Engineer: What is the target?

Analyst: A cyclic nucleotide-binding domain-containing protein from Desulfosarcina, possibly just one domain of it.

Engineer: The target's sequence is: MKEKAEGWEIHITEMDLFTGLDLNVMGEIADNACEEASYPGGTLIFNEGDTATALFILVHGTVELKIGGEKTVYRLNGQSDIFGWSSLVENGTYTATAVAASDIQAIKIDARKMNRVFNGHPAFGLTVYRRLSAVFNKRLSSIYHRFLSV

The starting design, a 63-residue minibinder, is: MTPVEKLREAAELIKQRTEAGYKRANALLKEVKEAGSNDDNPEYVRLMIEVQGGLLRYMMAHL

A model of the two together, with the target as the first chain:
């Protein structure tokens, strides 16, 4: 419990999505929207088609994203890698199945609760969303290269 | 159409989950990026995430 509180703030503030932002707002997000999540290798984190309620930030380990139940379309193994972004879309459903490909540690963020904090801190929220957009732009650009070379 | 209007249309096209819809959504996204878009608009930024994420899924599924 004590380590959770201290480690919680350290993990969140070290993530690219939140680094360098107002620590008071970070504390509010950690207290109201976040929890630590650990999954042993082989764990099914969420299924394609499930109602998307949580965004995840990878702290350690490898996550595989799969479509059609079997096809691995993306493998995430970097600190700060993000999955479950469909939770940010109104009435969103997960567009891939997420499986722990190793033991993982992640920050699980309730998207509705995070957005409620952003409503009270709109400049903070805008910065976080800009960083998310940049993440997806970078991923899209990298897959364009692979898509064209096939 | 404004950049936000283009992104709204692209997001709706992605929801159709058709090849034609994804191709048109991708074209709209390219127009928005070429126009030098204003990313100080929260709706614009949220729509960019939705459209880019949907296109990413489509492209990865077709590798």

Where does it sit?

Analyst: Mainly its third helix lies along the target's helical stretch from Tyr129 to Phe147, also reaching the strand around Val73. All structures and binding effects here come from prediction, not laboratory measurement.

Engineer: For the first round, is binding better after swapping the binder's Lys30 to Phe, Val45 to Leu and Leu56 to Tyr?

Analyst: Better, yes, in the prediction, so all three carry forward. In the third helix, Tyr56 keeps leucine's contacts with target Arg139, Leu140 and Ile143 and adds Tyr74, while Leu45 extends to target Leu126. Phe30, in the second helix, only grazes the target. Larger side chains probably cover more nonpolar surface, though no swap is isolated.

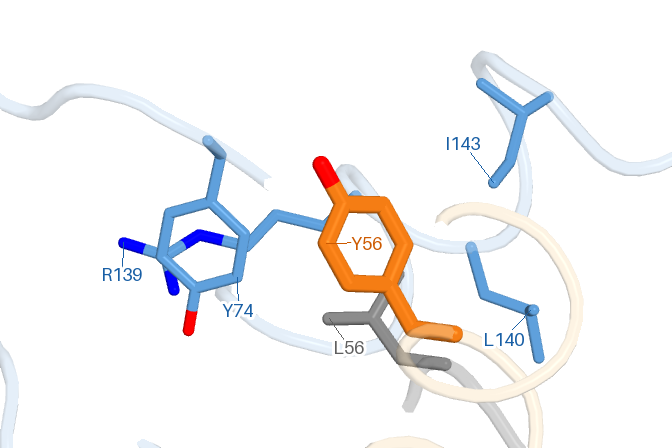
Leu56 to Tyr by target Tyr74, Arg139, Leu140 and Ile143, with the old side chain gray, the new orange and target residues blue. Throughout, dashed lines are the polar contacts of just the one model drawn; the text counts only contacts that most of the models share.

Engineer: Should I expect Glu50 to Met, Leu55 to Lys and Tyr56 to Leu to leave binding intact?

Analyst: No, expect a change for the far worse, with no reliable placement of the binder. Losing the tyrosine ring could matter, as could putting a charge where Leu55 met target Leu140.

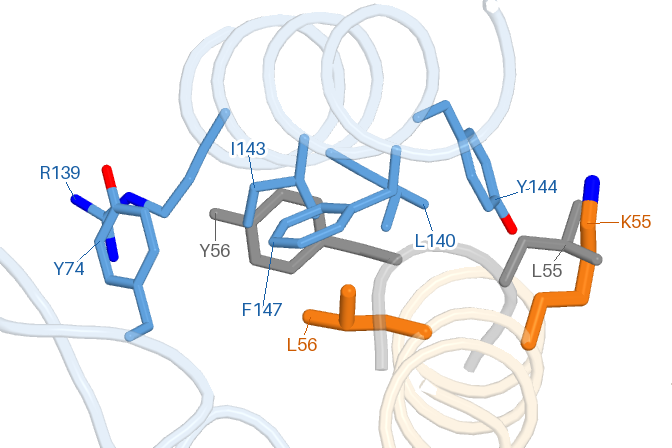
Tyr56 to Leu and Leu55 to Lys near target Tyr74, Leu140 and Ile143.

Engineer: I'm considering ordering Arg46 to Leu with Gly53 to Ala. Better or worse than the best design so far?

Analyst: Better; predicted binding improves, and both stay. Leu46 keeps target Tyr129 and adds Leu88. Gly53 only skimmed target Phe136, whereas alanine's methyl rests against it and Trp85. This patch seems to suit nonpolar groups, and alanine also favors a helix.

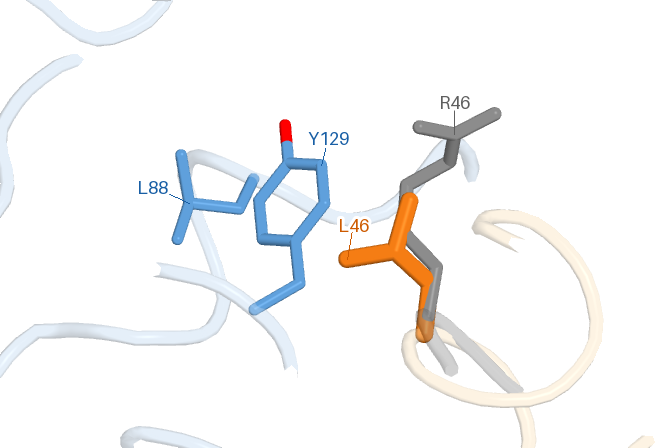
Arg46 to Leu beside target Leu88 and Tyr129.

Engineer: Are Ile49 to Val, Gln52 to Arg and His62 to Gln tolerated without loss of affinity?

Analyst: Yes, with predicted affinity about unchanged, so they aren't adopted. Val49 retains isoleucine's target partners, Trp85, Leu132, Ser133 and Phe136. Arg52 gains hydrogen bonds to target Ser133 and Asn137, but binder Lys33 loses its bond to Asn137, perhaps an even trade. Position 62 stays out of contact.

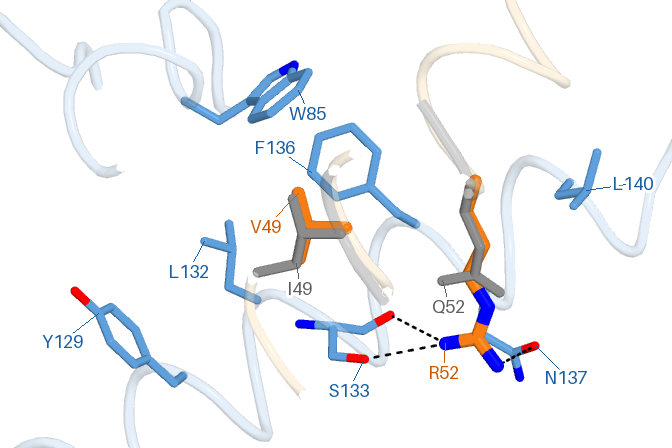
Gln52 to Arg and Ile49 to Val near target Trp85, Ser133, Phe136 and Asn137.

Engineer: Is binding better after Asn26 to Gln, Glu50 to Val and Met60 to Trp?

Analyst: No, it's predicted to be far worse. Gln26 still hydrogen-bonds to target Tyr144, Val50 trades target Trp85 for Val89, and Trp60 adds target Arg146 to methionine's contacts. Those changes don't readily explain the drop.

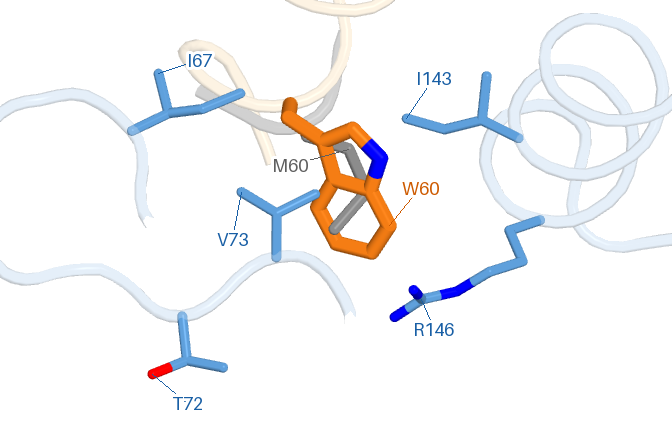
Met60 to Trp among target Val73, Ile143 and Arg146.

Engineer: Would Asn26 to Ala, Tyr56 to Met and Leu63 to Met leave binding intact, or change it?

Analyst: Change it, with a large predicted loss. Ala26 cannot hydrogen-bond to target Tyr144. Met56 stays against the target helix but loses Tyr74 and the bond to Val73's backbone, which suggests tyrosine's reach to that strand matters. Met63, at the binder's tip, adds target Arg146.

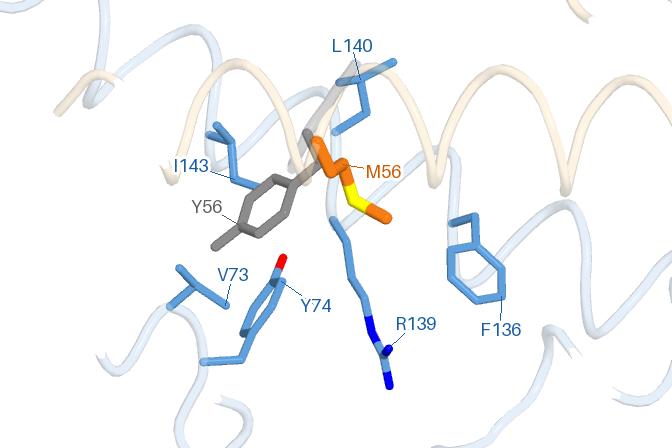
Tyr56 to Met near target Val73, Tyr74, Phe136 and Ile143.

Engineer: If I order Gln52 to Arg with Leu63 to Gln, do I get a better or worse binder?

Analyst: Worse; predicted binding drops. Arg52 again bonds to target Asn137 while binder Lys33 lets go. Polar Gln63 gives up leucine's contact with target Phe147. Since arginine was tolerated earlier, I suspect the lost leucine.

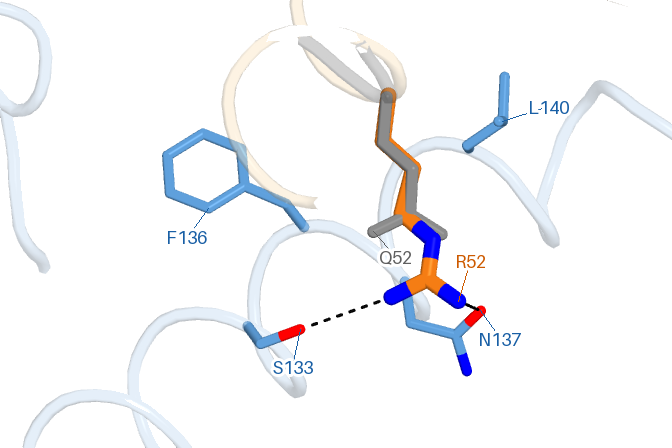
Gln52 to Arg beside target Ser133, Phe136, Asn137 and Leu140.

Engineer: Can the binder take Tyr56 to Arg, Arg57 to Ala and Ala61 to Ser without losing affinity?

Analyst: No, predicted affinity falls sharply, and the binder's position becomes uncertain. Ala57 cannot make arginine's salt bridge to target Glu48 or its bond to Thr95's backbone. Arg56 would bring positive charge near target Arg139, plausibly a repulsion. Ala61 had little contact to lose.

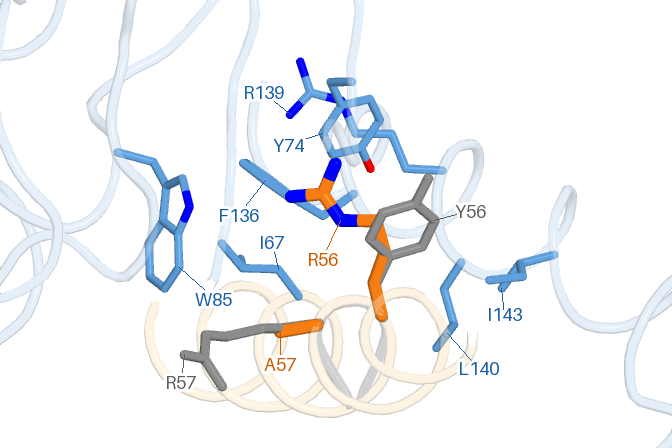
Tyr56 to Arg and Arg57 to Ala, laid onto the earlier pose near target Ile67, Tyr74 and Arg139.

Engineer: Does binding improve with Leu45 to Ala, Leu46 to Tyr and Glu50 to Phe?

Analyst: No, it's modelled as far worse. Ala45 loses target Leu126 and Arg130, keeping only Tyr129. Tyr46 and Phe50 merely brush the region around target Val89, giving up contacts with Tyr129 and Trp85 respectively. Rings seem a poor fit there.

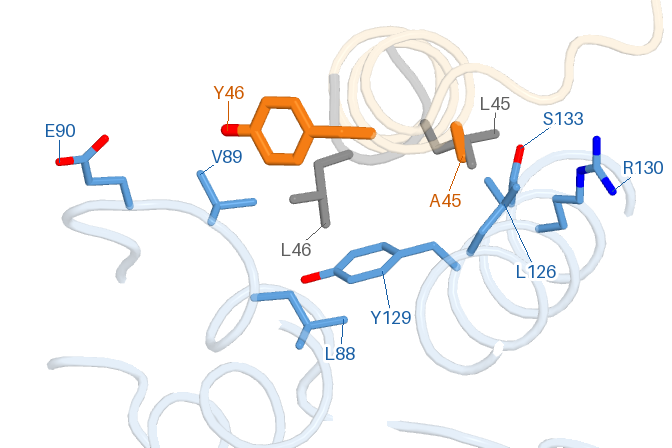
Leu45 to Ala and Leu46 to Tyr near target Leu88, Leu126 and Tyr129.

Engineer: Should I expect Asp39 to Glu, Leu45 to Tyr and Leu55 to Ile to change binding?

Analyst: Yes, expect a change for the better; this becomes the best design so far. Tyr45 keeps leucine's contacts, adds target Ser133 and hydrogen-bonds to Arg130. That may outweigh the backbone bond to Arg130 lost at binder loop position 39. Ile55 still meets target Leu140.

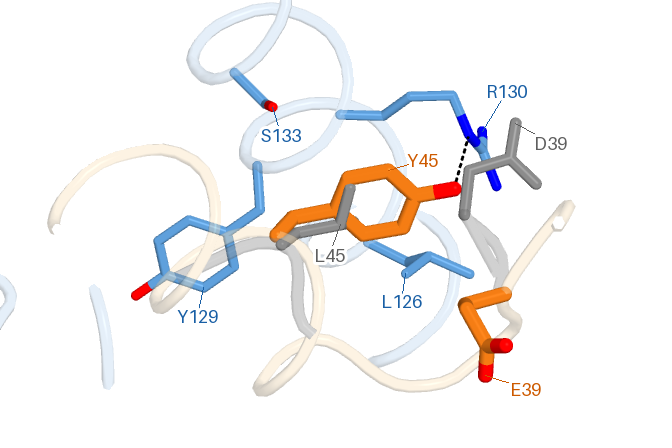
Leu45 to Tyr and Asp39 to Glu by target Leu126, Tyr129, Arg130 and Ser133.

Engineer: Before I order Lys33 to Tyr, Leu46 to Val and Met48 to Ser, is that variant better or worse?

Analyst: Worse, by the prediction. Tyr33 preserves the bond to target Asn137, and Val46 adds target Val89. Ser48 gains a hydrogen bond to target Ser133, while binder Gln52 shifts its bond from that residue's backbone to Asn137. The contacts offer no clear cause.

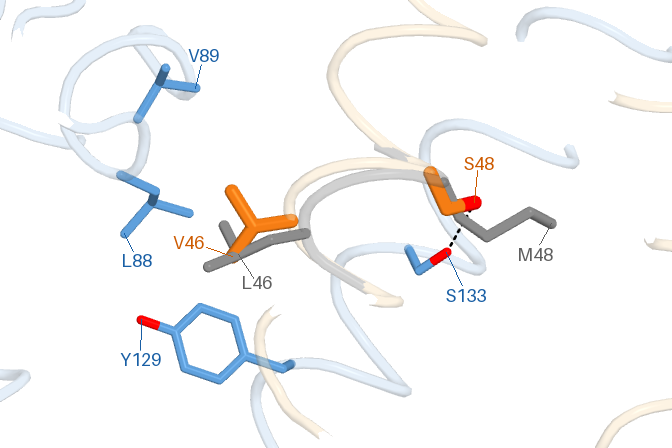
Leu46 to Val and Met48 to Ser near target Leu88, Val89, Tyr129 and Ser133.

Engineer: Are Tyr45 to Val, Ala53 to Gly and Tyr56 to Leu tolerated?

Analyst: No, much predicted affinity is lost. All three restore starting residues. The tyrosines' hydrogen bonds to target Arg130 and Val73 vanish, Gly53 hardly reaches target Trp85 or Phe136, and binder Ile49 and Glu50 also lose Trp85. The helix appears to loosen at several points.

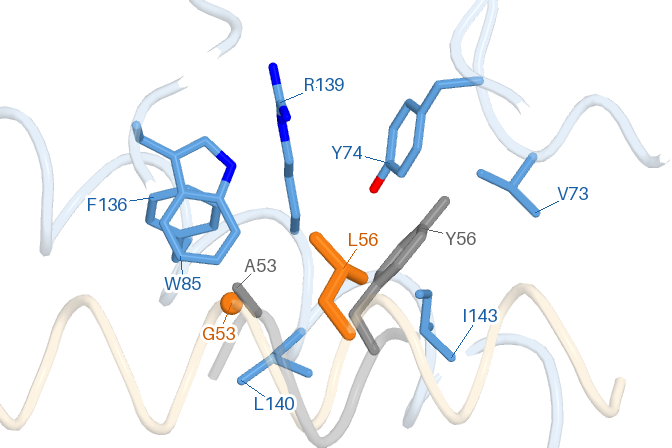
Tyr56 to Leu and Ala53 to Gly near target Val73, Tyr74, Trp85 and Phe136.

Engineer: Is binding better after Tyr45 to Leu and Leu46 to Met?

Analyst: No, it's computed to be worse. Leu45 loses target Ser133 and the hydrogen bond to Arg130, and Met46 exchanges target Tyr129 for Trp85. Binder Asp40 gains a salt bridge to Arg130, apparently too little to compensate.

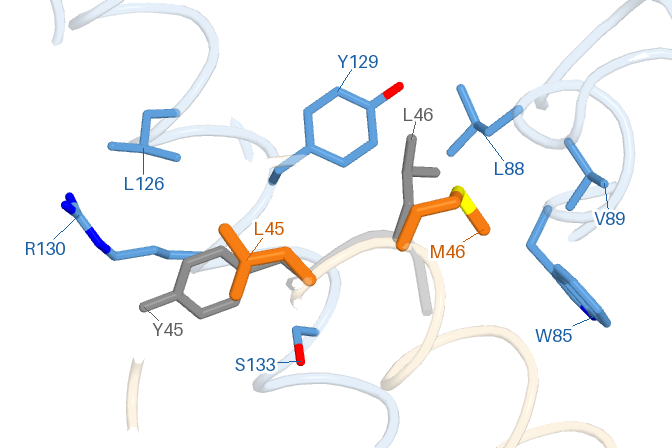
Tyr45 to Leu and Leu46 to Met near target Trp85, Tyr129, Arg130 and Ser133.

Engineer: Will Leu29 to Met, Asn38 to Tyr and Met60 to Gln leave binding intact?

Analyst: No, the prediction is far worse. Met29 settles against target Leu140, and Tyr38, in the loop, finds no stable partner. Gln60 bonds to target Val73's backbone in place of the link to Lys71, and binder Tyr56 loses its packing against Val73. An amide may suit target Val73 and Ile143 less well than methionine does.

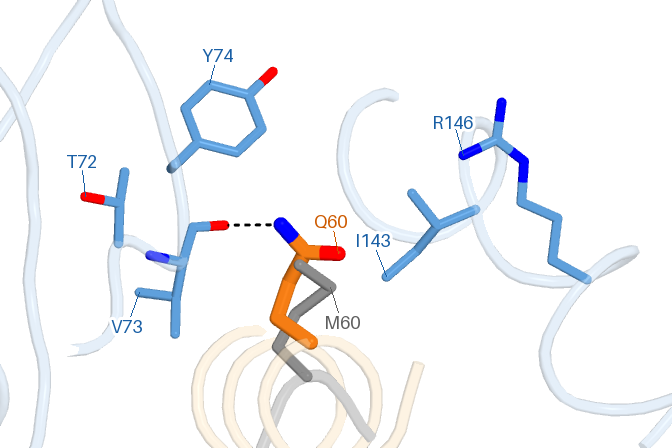
Met60 to Gln beside target Val73, Tyr74 and Ile143.

Engineer: Suppose I order Asp40 to Phe, Glu50 to Ile and Met59 to Ile. Better or worse?

Analyst: Far worse in the model, and the binder shifts. Phe40 now lies by target Ile107, and Ile50 by target Phe18 and Met26. Ile59 loses methionine's hold on target Ile143, Tyr144 and Phe147. The added hydrophobic surface may encourage a competing placement.

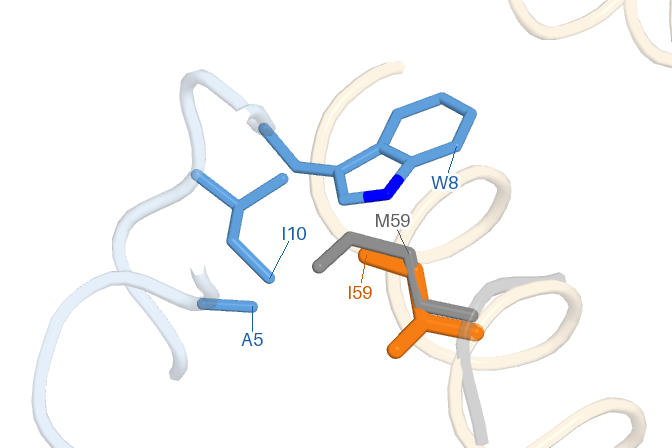
Met59 to Ile, with the old binder laid onto the new pose, near target Ala5, Trp8 and Ile10.

Engineer: Does affinity survive Ile49 to Met and Ala61 to Asp?

Analyst: No, the predicted loss is large. Met49 no longer meets target Trp85, and binder Gln52 loses its bond to target Ser133's backbone. Asp61 sets a charge against nonpolar target Ile67. Either swap could be responsible.

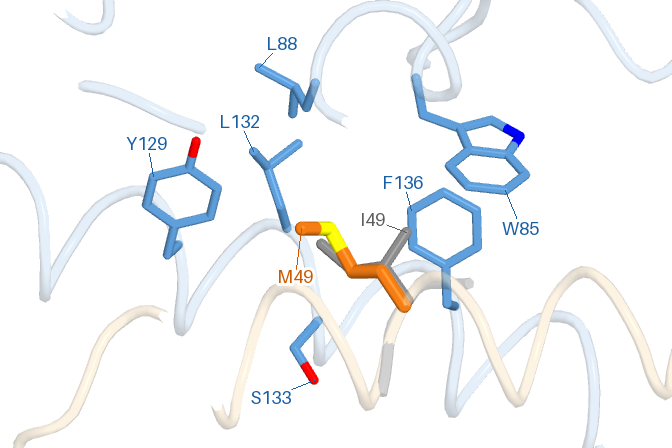
Ile49 to Met among target Trp85, Leu132, Ser133 and Phe136.

Engineer: Is binding better after Asn38 to His, Glu39 to Tyr and Ile49 to Tyr?

Analyst: No, it's predicted to be much worse, with no dependable arrangement of the complex. The two loop positions had only marginal contact, so I suspect tyrosine overfills Ile49's space between target Trp85 and Phe136.

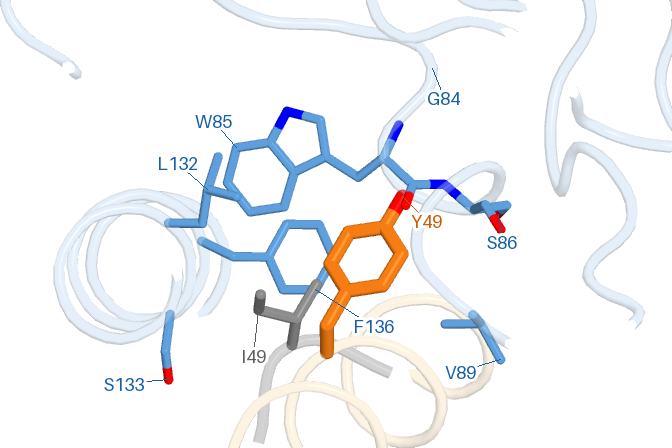
Ile49 to Tyr near target Trp85, Val89, Leu132 and Phe136.

Engineer: Should I expect Ile49 to Leu and Tyr56 to Val to leave binding intact?

Analyst: No, expect it to be far worse, again without a trustworthy placement. Val56 is probably too short to bridge the target's helix and strand. Leu49 matches isoleucine in size but branches farther from the backbone, which may also matter.

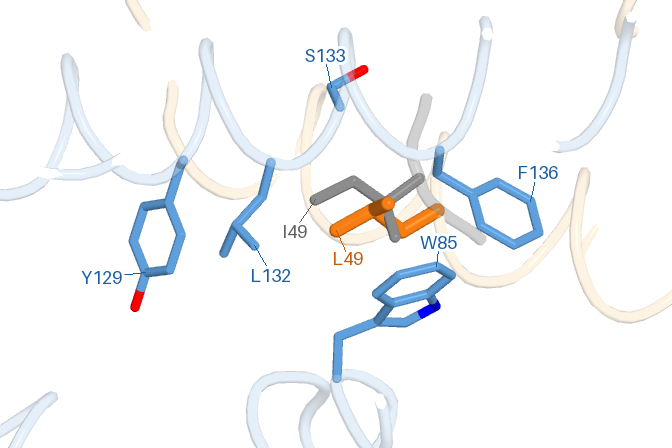
Ile49 to Leu among target Trp85, Leu132, Ser133 and Phe136.

Engineer: Which design is best overall?

Analyst: The one from round ten, with a confidently modelled interface and far better predicted binding than the start. It carries Phe30, Glu39, Tyr45, Leu46, Ala53, Ile55 and Tyr56.

Its sequence is: MTPVEKLREAAELIKQRTEAGYKRANALLFEVKEAGSNEDNPEYYLLMIEVQAGIYRYMMAHL

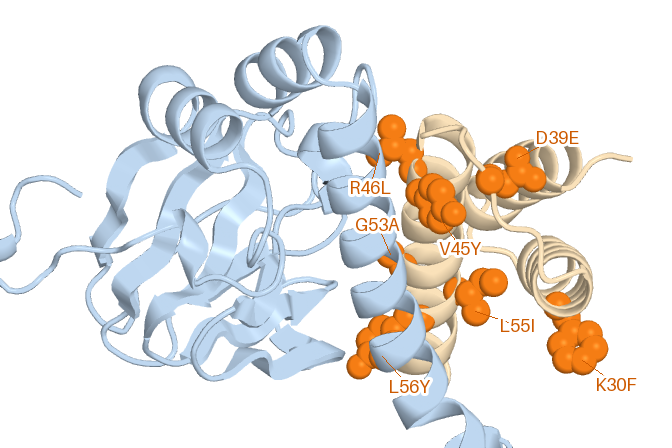
The final complex, with the target pale blue, the binder pale orange and side chains that differ from the start as orange spheres.

Engineer: So what does this target want from a binder?

Analyst: The predictions favor a helix with tyrosines at 45 and 56, each combining packing with a hydrogen bond, to target Arg130 and Val73 respectively. Between them, they favor Leu46 against target Leu88, and Ala53 and a beta-branched residue at 49 against target Trp85 and Phe136. Binder Ile55, Met59, Met60 and Leu63 cover the nonpolar surface from target Leu140 to Phe147, while binder Gln52 and Arg57 supply polar links to target Ser133 and Glu48.

They disfavor replacing either tyrosine, enlarging position 49, or adding charge at 55 or 61. Every variant replacing binder Glu50 with a hydrophobic residue also fared far worse, for unclear reasons. Because the swaps came in groups, these preferences for individual positions remain inferences.